A binder to this site on the DNA binding domain of an excisionase-family protein from Bacillota had to satisfy two kinds of chemistry at once. The target's strands offered a hydrophobic patch of isoleucine and valine, while the adjoining loops and helices carried many charged and polar groups, which are costly to bury without partners.

Target sequence: MTEKKVPLWEKYTLTLSEASEYFNIGINKIRELIKEERCNFVIYVGKKAIIKRVAFEKYLDSVTYL

Starting nanobody: QVQLQESGGGLVQPGGSLRLSCAASGFTSGYSAMSWVRQAPGEGREWVSFIDLYDGEIYYADSVKGRFTIARDNVKNTLYLLMDSLKSDDTAVYYCAKEELTSRYNLETYWGQGTQVTVSS

Computed backbone of the complex, before any changes:
């Protein structure tokens, strides 16, 4: 019933749109990244992609040559 | 160390209901999220429900939306999956999964051993 409103920078799970906004990365680029079988920062609940912010931050740190 | 134990599975007729439970122990403070994940024989894993325990966001797969309800009891440290209107396609082993932030950049995923749900036609 009562949901806590959490600012985008405090969220741990993000929609694709939220991730695009938070990281300033094009949403189509994020869609490309999550198609990879080895992607460890996305969870699909049905067709809905949920980005794990902490894991995505770690991924981005690991690919500083993107 | 987080330990997860599922229970409540069984054999049920189509249209029936079950309540799965996931008892968690070894909980740590900070970010965590919990999921119900199912796997039918010969199939990949399917996340059917997800709850972010930090902000309370809840997600359901379209295949179970309106029929399954995720709920938690913070006093008992237990996650539930209330399953109504069960179909033969829901037959699977159901796993509870918990994701914990163990350091600033490390997420650990813990899995239960699973509970069998069989919906016989």
């Amino acid at each position: 019933m009562t949901e806590k409103k959490v600012p985008l920078w405090e969220k741990y799970t993000l929609t694709l749109s939220e991730a695009s906004e938070y990281f300033n990365i094009g949403i189509n680029k994020i869609r490309e990244l999550i198609k990879e079988e080895r992607c460890n920062f996305v969870i699909y609940v049905g067709k809905k992609a949920i980005i794990k912010r902490v894991a995505f931050e770690k991924y981005l740190d690991s690919v500083t040559y993107l | 160390q987080v330990q997860l134990q599922e229970s409540g599975g069984g054999l049920v007729q189509p249209g029936g209901s079950l309540r799965l439970s996931c008892a968690a122990s070894g909980f740590t403070s900070g970010y965590s999220a919990m999921s119900w994940v199912r796997q039918a024989p010969g199939e990949g894993r399917e996340w059917v429900s997800f709850i972010d325990l930090y902000d309370g966001e809840i997600y359901y797969a379209d295949s179970v939306k309106g029929r399954f309800t995720i709920a938690r009891d913070n006093v008992k440290n237990t996650l539930y999956l209330l399953m109504d209107s069960l179909k033969s396609d829901d037959t699977a082993v159901y796993y509870c999964a918990k994701e914990e932030l163990t350091s600033r950049y490390n997420l650990e995923t813990y899995w239960g051993q699973g509970t069998q749900v069989t919906v016989s036609s």

All structures and binding outcomes here were computed by a model, and none was measured. Numbering is sequential along each chain and follows no antibody scheme.

At the start, binder W47, F50, Y59 and A61 covered the patch formed by target I43, V45 and I50. Binder Y31 and Y54 lay against target Y12, and salt bridges joined binder D55 and E99 to target K11 and K52, respectively. Each variant was made from, and compared with, the best nanobody so far, called the baseline.

The first variant combined F50Y in CDR2 with R104K in CDR3, and predicted affinity rose. The tyrosine kept the phenylalanine's contacts with target T13 and I43 and also reached V45 and I50, whereas either residue at binder position 104 only grazed target V54. Wider coverage of the patch was a plausible cause, although neither mutation was tested alone. Both entered the baseline.

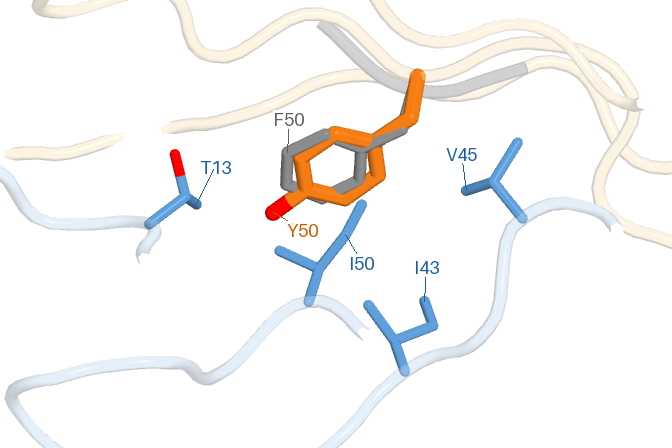
F50Y is shown with the old side chain in gray, the new one in orange, and target T13, I43, V45 and I50 in blue. In every panel, a dashed line is a polar contact in that particular model; the text goes by what most predictions agree on, which may be fewer bonds.

Y59L, in CDR2, was expected to reduce affinity greatly. The tyrosine had rested on target V45, K48 and I50, and with leucine the model found no reliable complex. Hydrophobicity alone seemed insufficient, perhaps because leucine lacks the ring's reach and flat face.

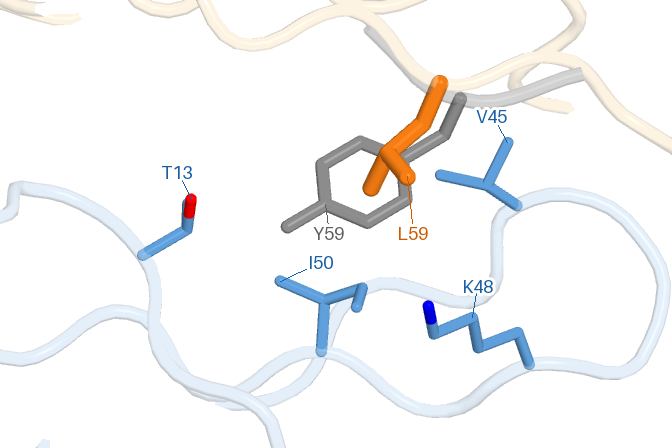
Y59L is shown beside target T13, V45, K48 and I50.

With D52Y and G56N, both in CDR2, predicted affinity fell steeply. Binder D52 had hydrogen-bonded to target T13, while binder G56 only brushed target E3. A bulky ring may have disrupted that polar contact, or the loop may have needed glycine's flexibility.

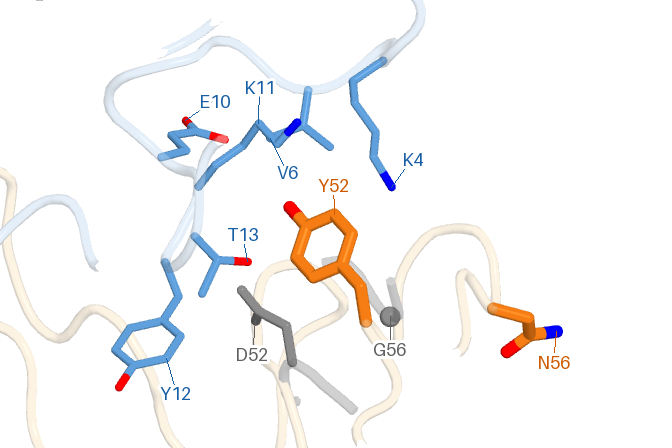
D52Y and G56N appear with target K4, V6 and E10 through T13.

Pairing Y54N in CDR2 with E99Q in CDR3 made the nanobody far less likely to bind, by the model. Binder Y54 had touched target E10 and Y12, hydrogen-bonding to the former, and binder E99 had paired with target K52. Asparagine offers less packing surface and glutamine cannot form a salt bridge, so either loss could have mattered.

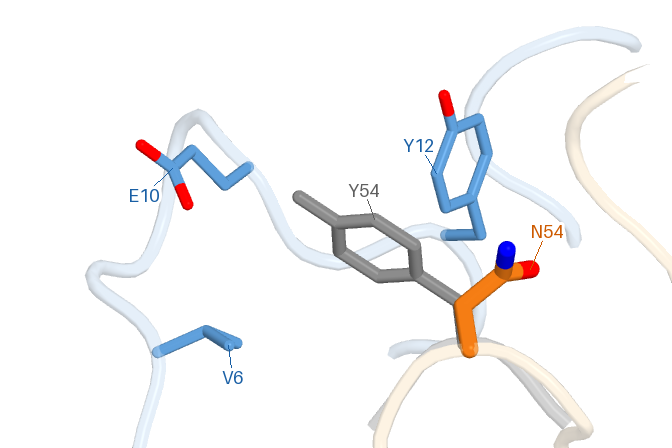
Y54N is drawn near target V6, E10 and Y12.

Y31F, in CDR1, was predicted to be very harmful. The tyrosine had leaned on target Y12, a contact that phenylalanine should also allow, so the contacts did not explain the result. Since only the hydroxyl was removed, the position may have needed a polar group.

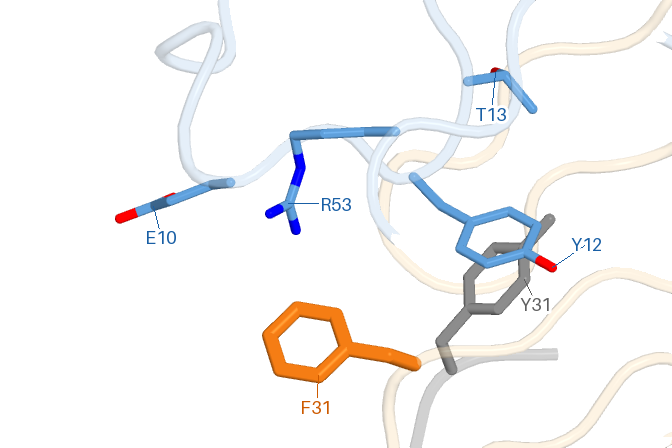
Y31F is shown among target E10, Y12, T13 and R53.

Predicted binding was sharply reduced by Y59H together with E99D. Histidine offered a smaller, more polar ring to target V45, K48 and I50, and aspartate kept the negative charge but had less reach toward target K52. Either mutation might have spoiled the fit.

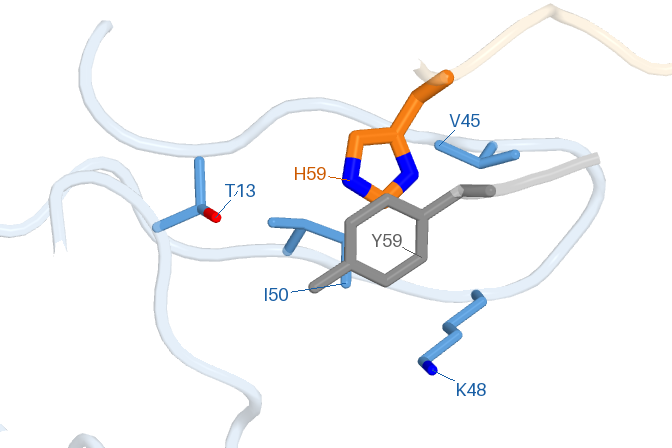
Y59H appears with target T13, V45, K48 and I50.

The next variant carried G56Q and, in CDR3, L101N, and its predicted affinity fell a long way. Binder L101 had sat against V54 on a target helix, a nonpolar partner poorly suited to asparagine. Glycine was also replaced, however, so the cause stayed uncertain.

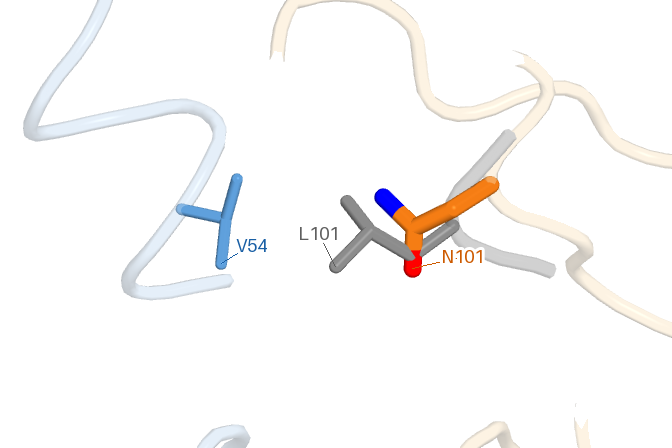
L101N is drawn next to target V54.

G56S with E57G, neighbors in CDR2, was expected to reduce affinity severely. Binder E57 had formed a salt bridge with target K11, despite lying near the like charges of target E3 and E18. Losing the bridge, or shifting the loop's glycine, may have outweighed any relief from repulsion.

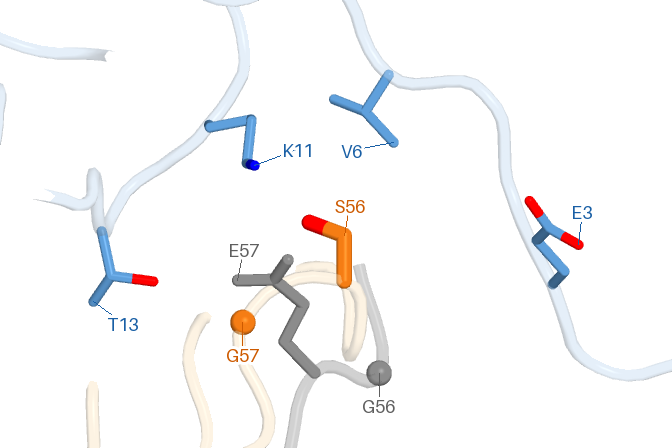
E57G and G56S are shown with target E3, V6, K11 and T13.

When Y31Q was combined with Y54M, predicted binding improved. The glutamine traded packing against target Y12 for hydrogen bonds to target R53 and the target E10 backbone. The methionine lay against target K11 instead of E10 and Y12. Meanwhile, binder A33 and D52 picked up contacts with target Y12, although some packing was lost elsewhere, including that of binder Y50 on target I50. The pair appeared to fit this polar stretch better, and both mutations were carried forward.

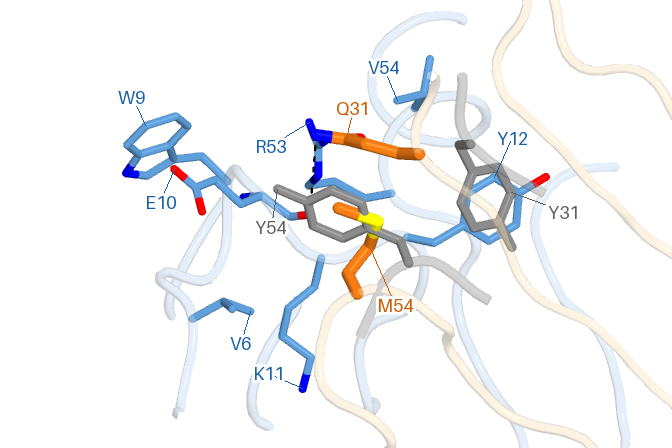
Y54M and Y31Q appear among target V6, W9, E10, K11, Y12, R53 and V54.

On this new baseline, Y59N left the nanobody much less likely to bind, by the model. A short amide probably could not span target V45, K48 and I50 as the tyrosine had, consistent with the leucine result.

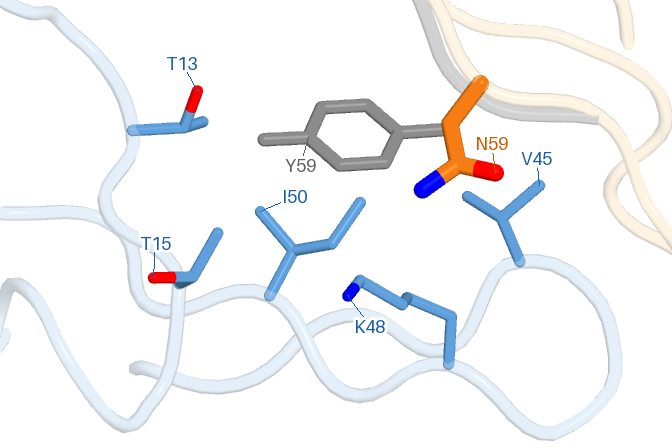
Y59N is shown near target T13, T15, V45, K48 and I50.

M54K was predicted to be highly harmful. Methionine had placed an uncharged, flexible chain against target K11. Lysine is similar in length, but its positive charge would probably have repelled that neighbor.

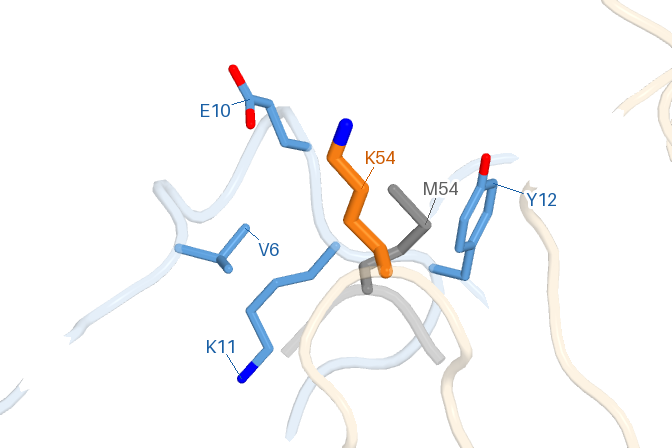
M54K is drawn with target V6, E10, K11 and Y12.

Q31Y restored the original CDR1 residue and was expected to enhance affinity. Like glutamine, the tyrosine hydrogen-bonded to target R53, but its backbone partner was target K11 instead of E10, and its ring also fitted against target K11, Y12 and V54. Binder M54 gained contact with target Y12, while binder L101 lost target V54. Tyrosine apparently supplied polar bonding and packing together, and this variant became the baseline. It differed from the first variant only by Y54M, which showed that the model preferred methionine there.

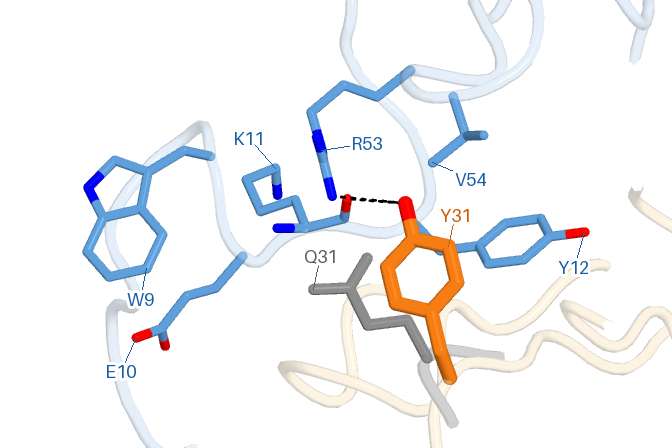
Q31Y is shown among target W9, E10, K11, Y12, R53 and V54.

With G56A and E57R, predicted affinity fell markedly. In this baseline the two original residues only skimmed target T2 and K11, respectively, so lost contacts explained little. A positive charge near target K11, or a less flexible loop, might have been responsible.

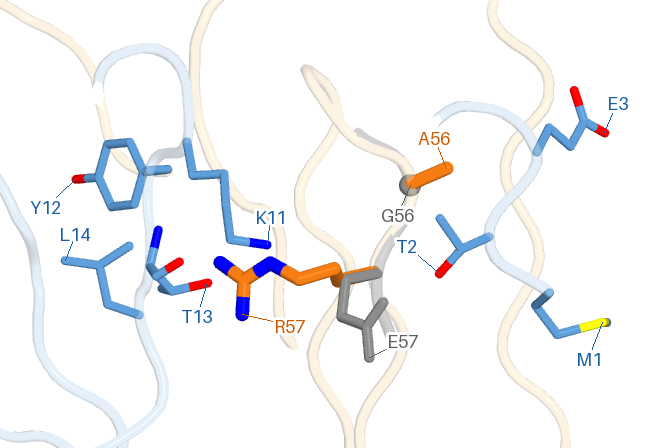
E57R and G56A appear near target T2, E3, K11 and Y12.

Y50Q plus Y59N greatly reduced predicted binding. The two tyrosines had together covered target T13, I43, V45, K48 and I50, and amides were probably poor substitutes on this largely nonpolar surface. Y59N had already been very harmful alone in the model, so the share due to Y50Q was unknown.

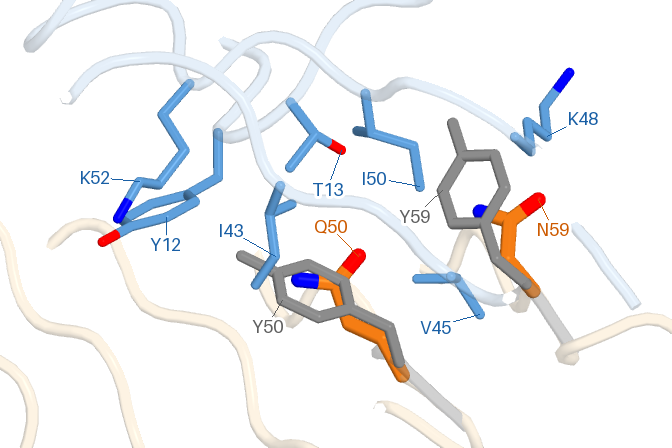
Y59N and Y50Q are drawn with target T13, I43, V45, K48 and I50.

Y31Q together with Y50V was predicted to be harmful, though less drastically. The glutamine retained only the hydrogen bond to target R53, giving up the ring's packing and the backbone bond. The valine touched target V45 and I50 but missed T13 and I43. Glutamine had already fared worse than tyrosine at binder position 31, so valine's own effect remained unclear.

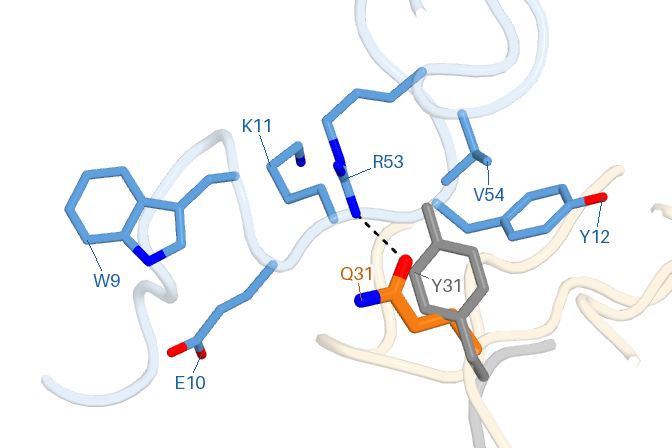
Y31Q appears beside target W9, E10, K11, Y12, R53 and V54.

Y31F with S32D, both in CDR1, caused a large fall in predicted affinity. Phenylalanine lacked the hydroxyl that presumably bonded to target R53 and the target K11 backbone, which echoed the earlier Y31F result. The aspartate also introduced a charge where serine had made only glancing contact with target Y12, and may have added to the cost.

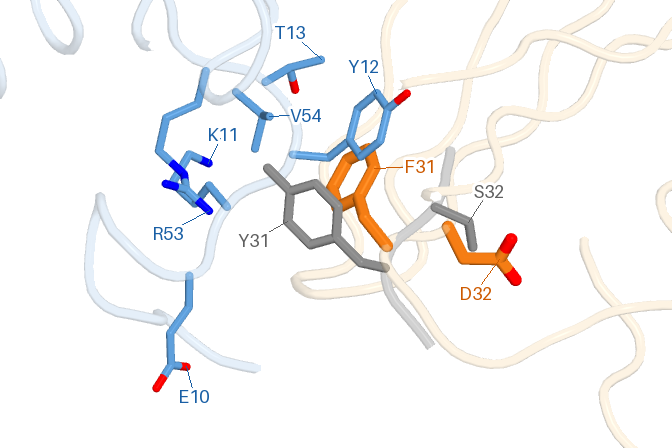
Y31F and S32D are shown with target E10 through T13, R53 and V54.

The best design overall was therefore the Q31Y variant, which differed from the start by F50Y, Y54M and R104K. Its predicted binding was much improved over the start, and the model was moderately confident of its interface.

Final nanobody: QVQLQESGGGLVQPGGSLRLSCAASGFTSGYSAMSWVRQAPGEGREWVSYIDLMDGEIYYADSVKGRFTIARDNVKNTLYLLMDSLKSDDTAVYYCAKEELTSKYNLETYWGQGTQVTVSS

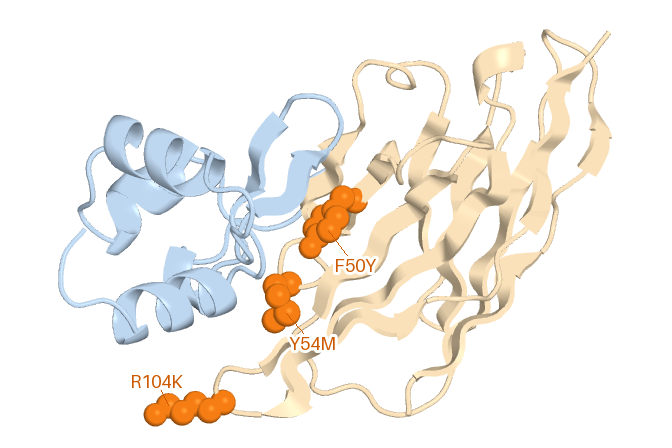
The whole final complex is shown with the target in pale blue, the binder in pale orange, and the F50Y, Y54M and R104K side chains as orange spheres.

Taken together, the predictions favored broad aromatic cover for target I43, V45 and I50, supplied by binder W47, Y50 and especially Y59. Around target K11 and Y12, they favored a tyrosine at binder position 31, for both ring and hydroxyl, and an uncharged, flexible methionine at 54. Acidic binder residues completed the modelled interface, with D52 hydrogen-bonding to target Y12 and T13, and D55 and E99 pairing with target K11 and K52. Binder Y105 and L107 met the target helix, although neither was varied.

The clearest things to avoid, by the model, were smaller side chains at binder position 59, loss of the hydroxyl alone at 31, and a positive charge at 54. Variants that altered binder D52, G56, E57, E99 or L101 also fared badly, but each carried two mutations, so the case for keeping those residues was more tentative.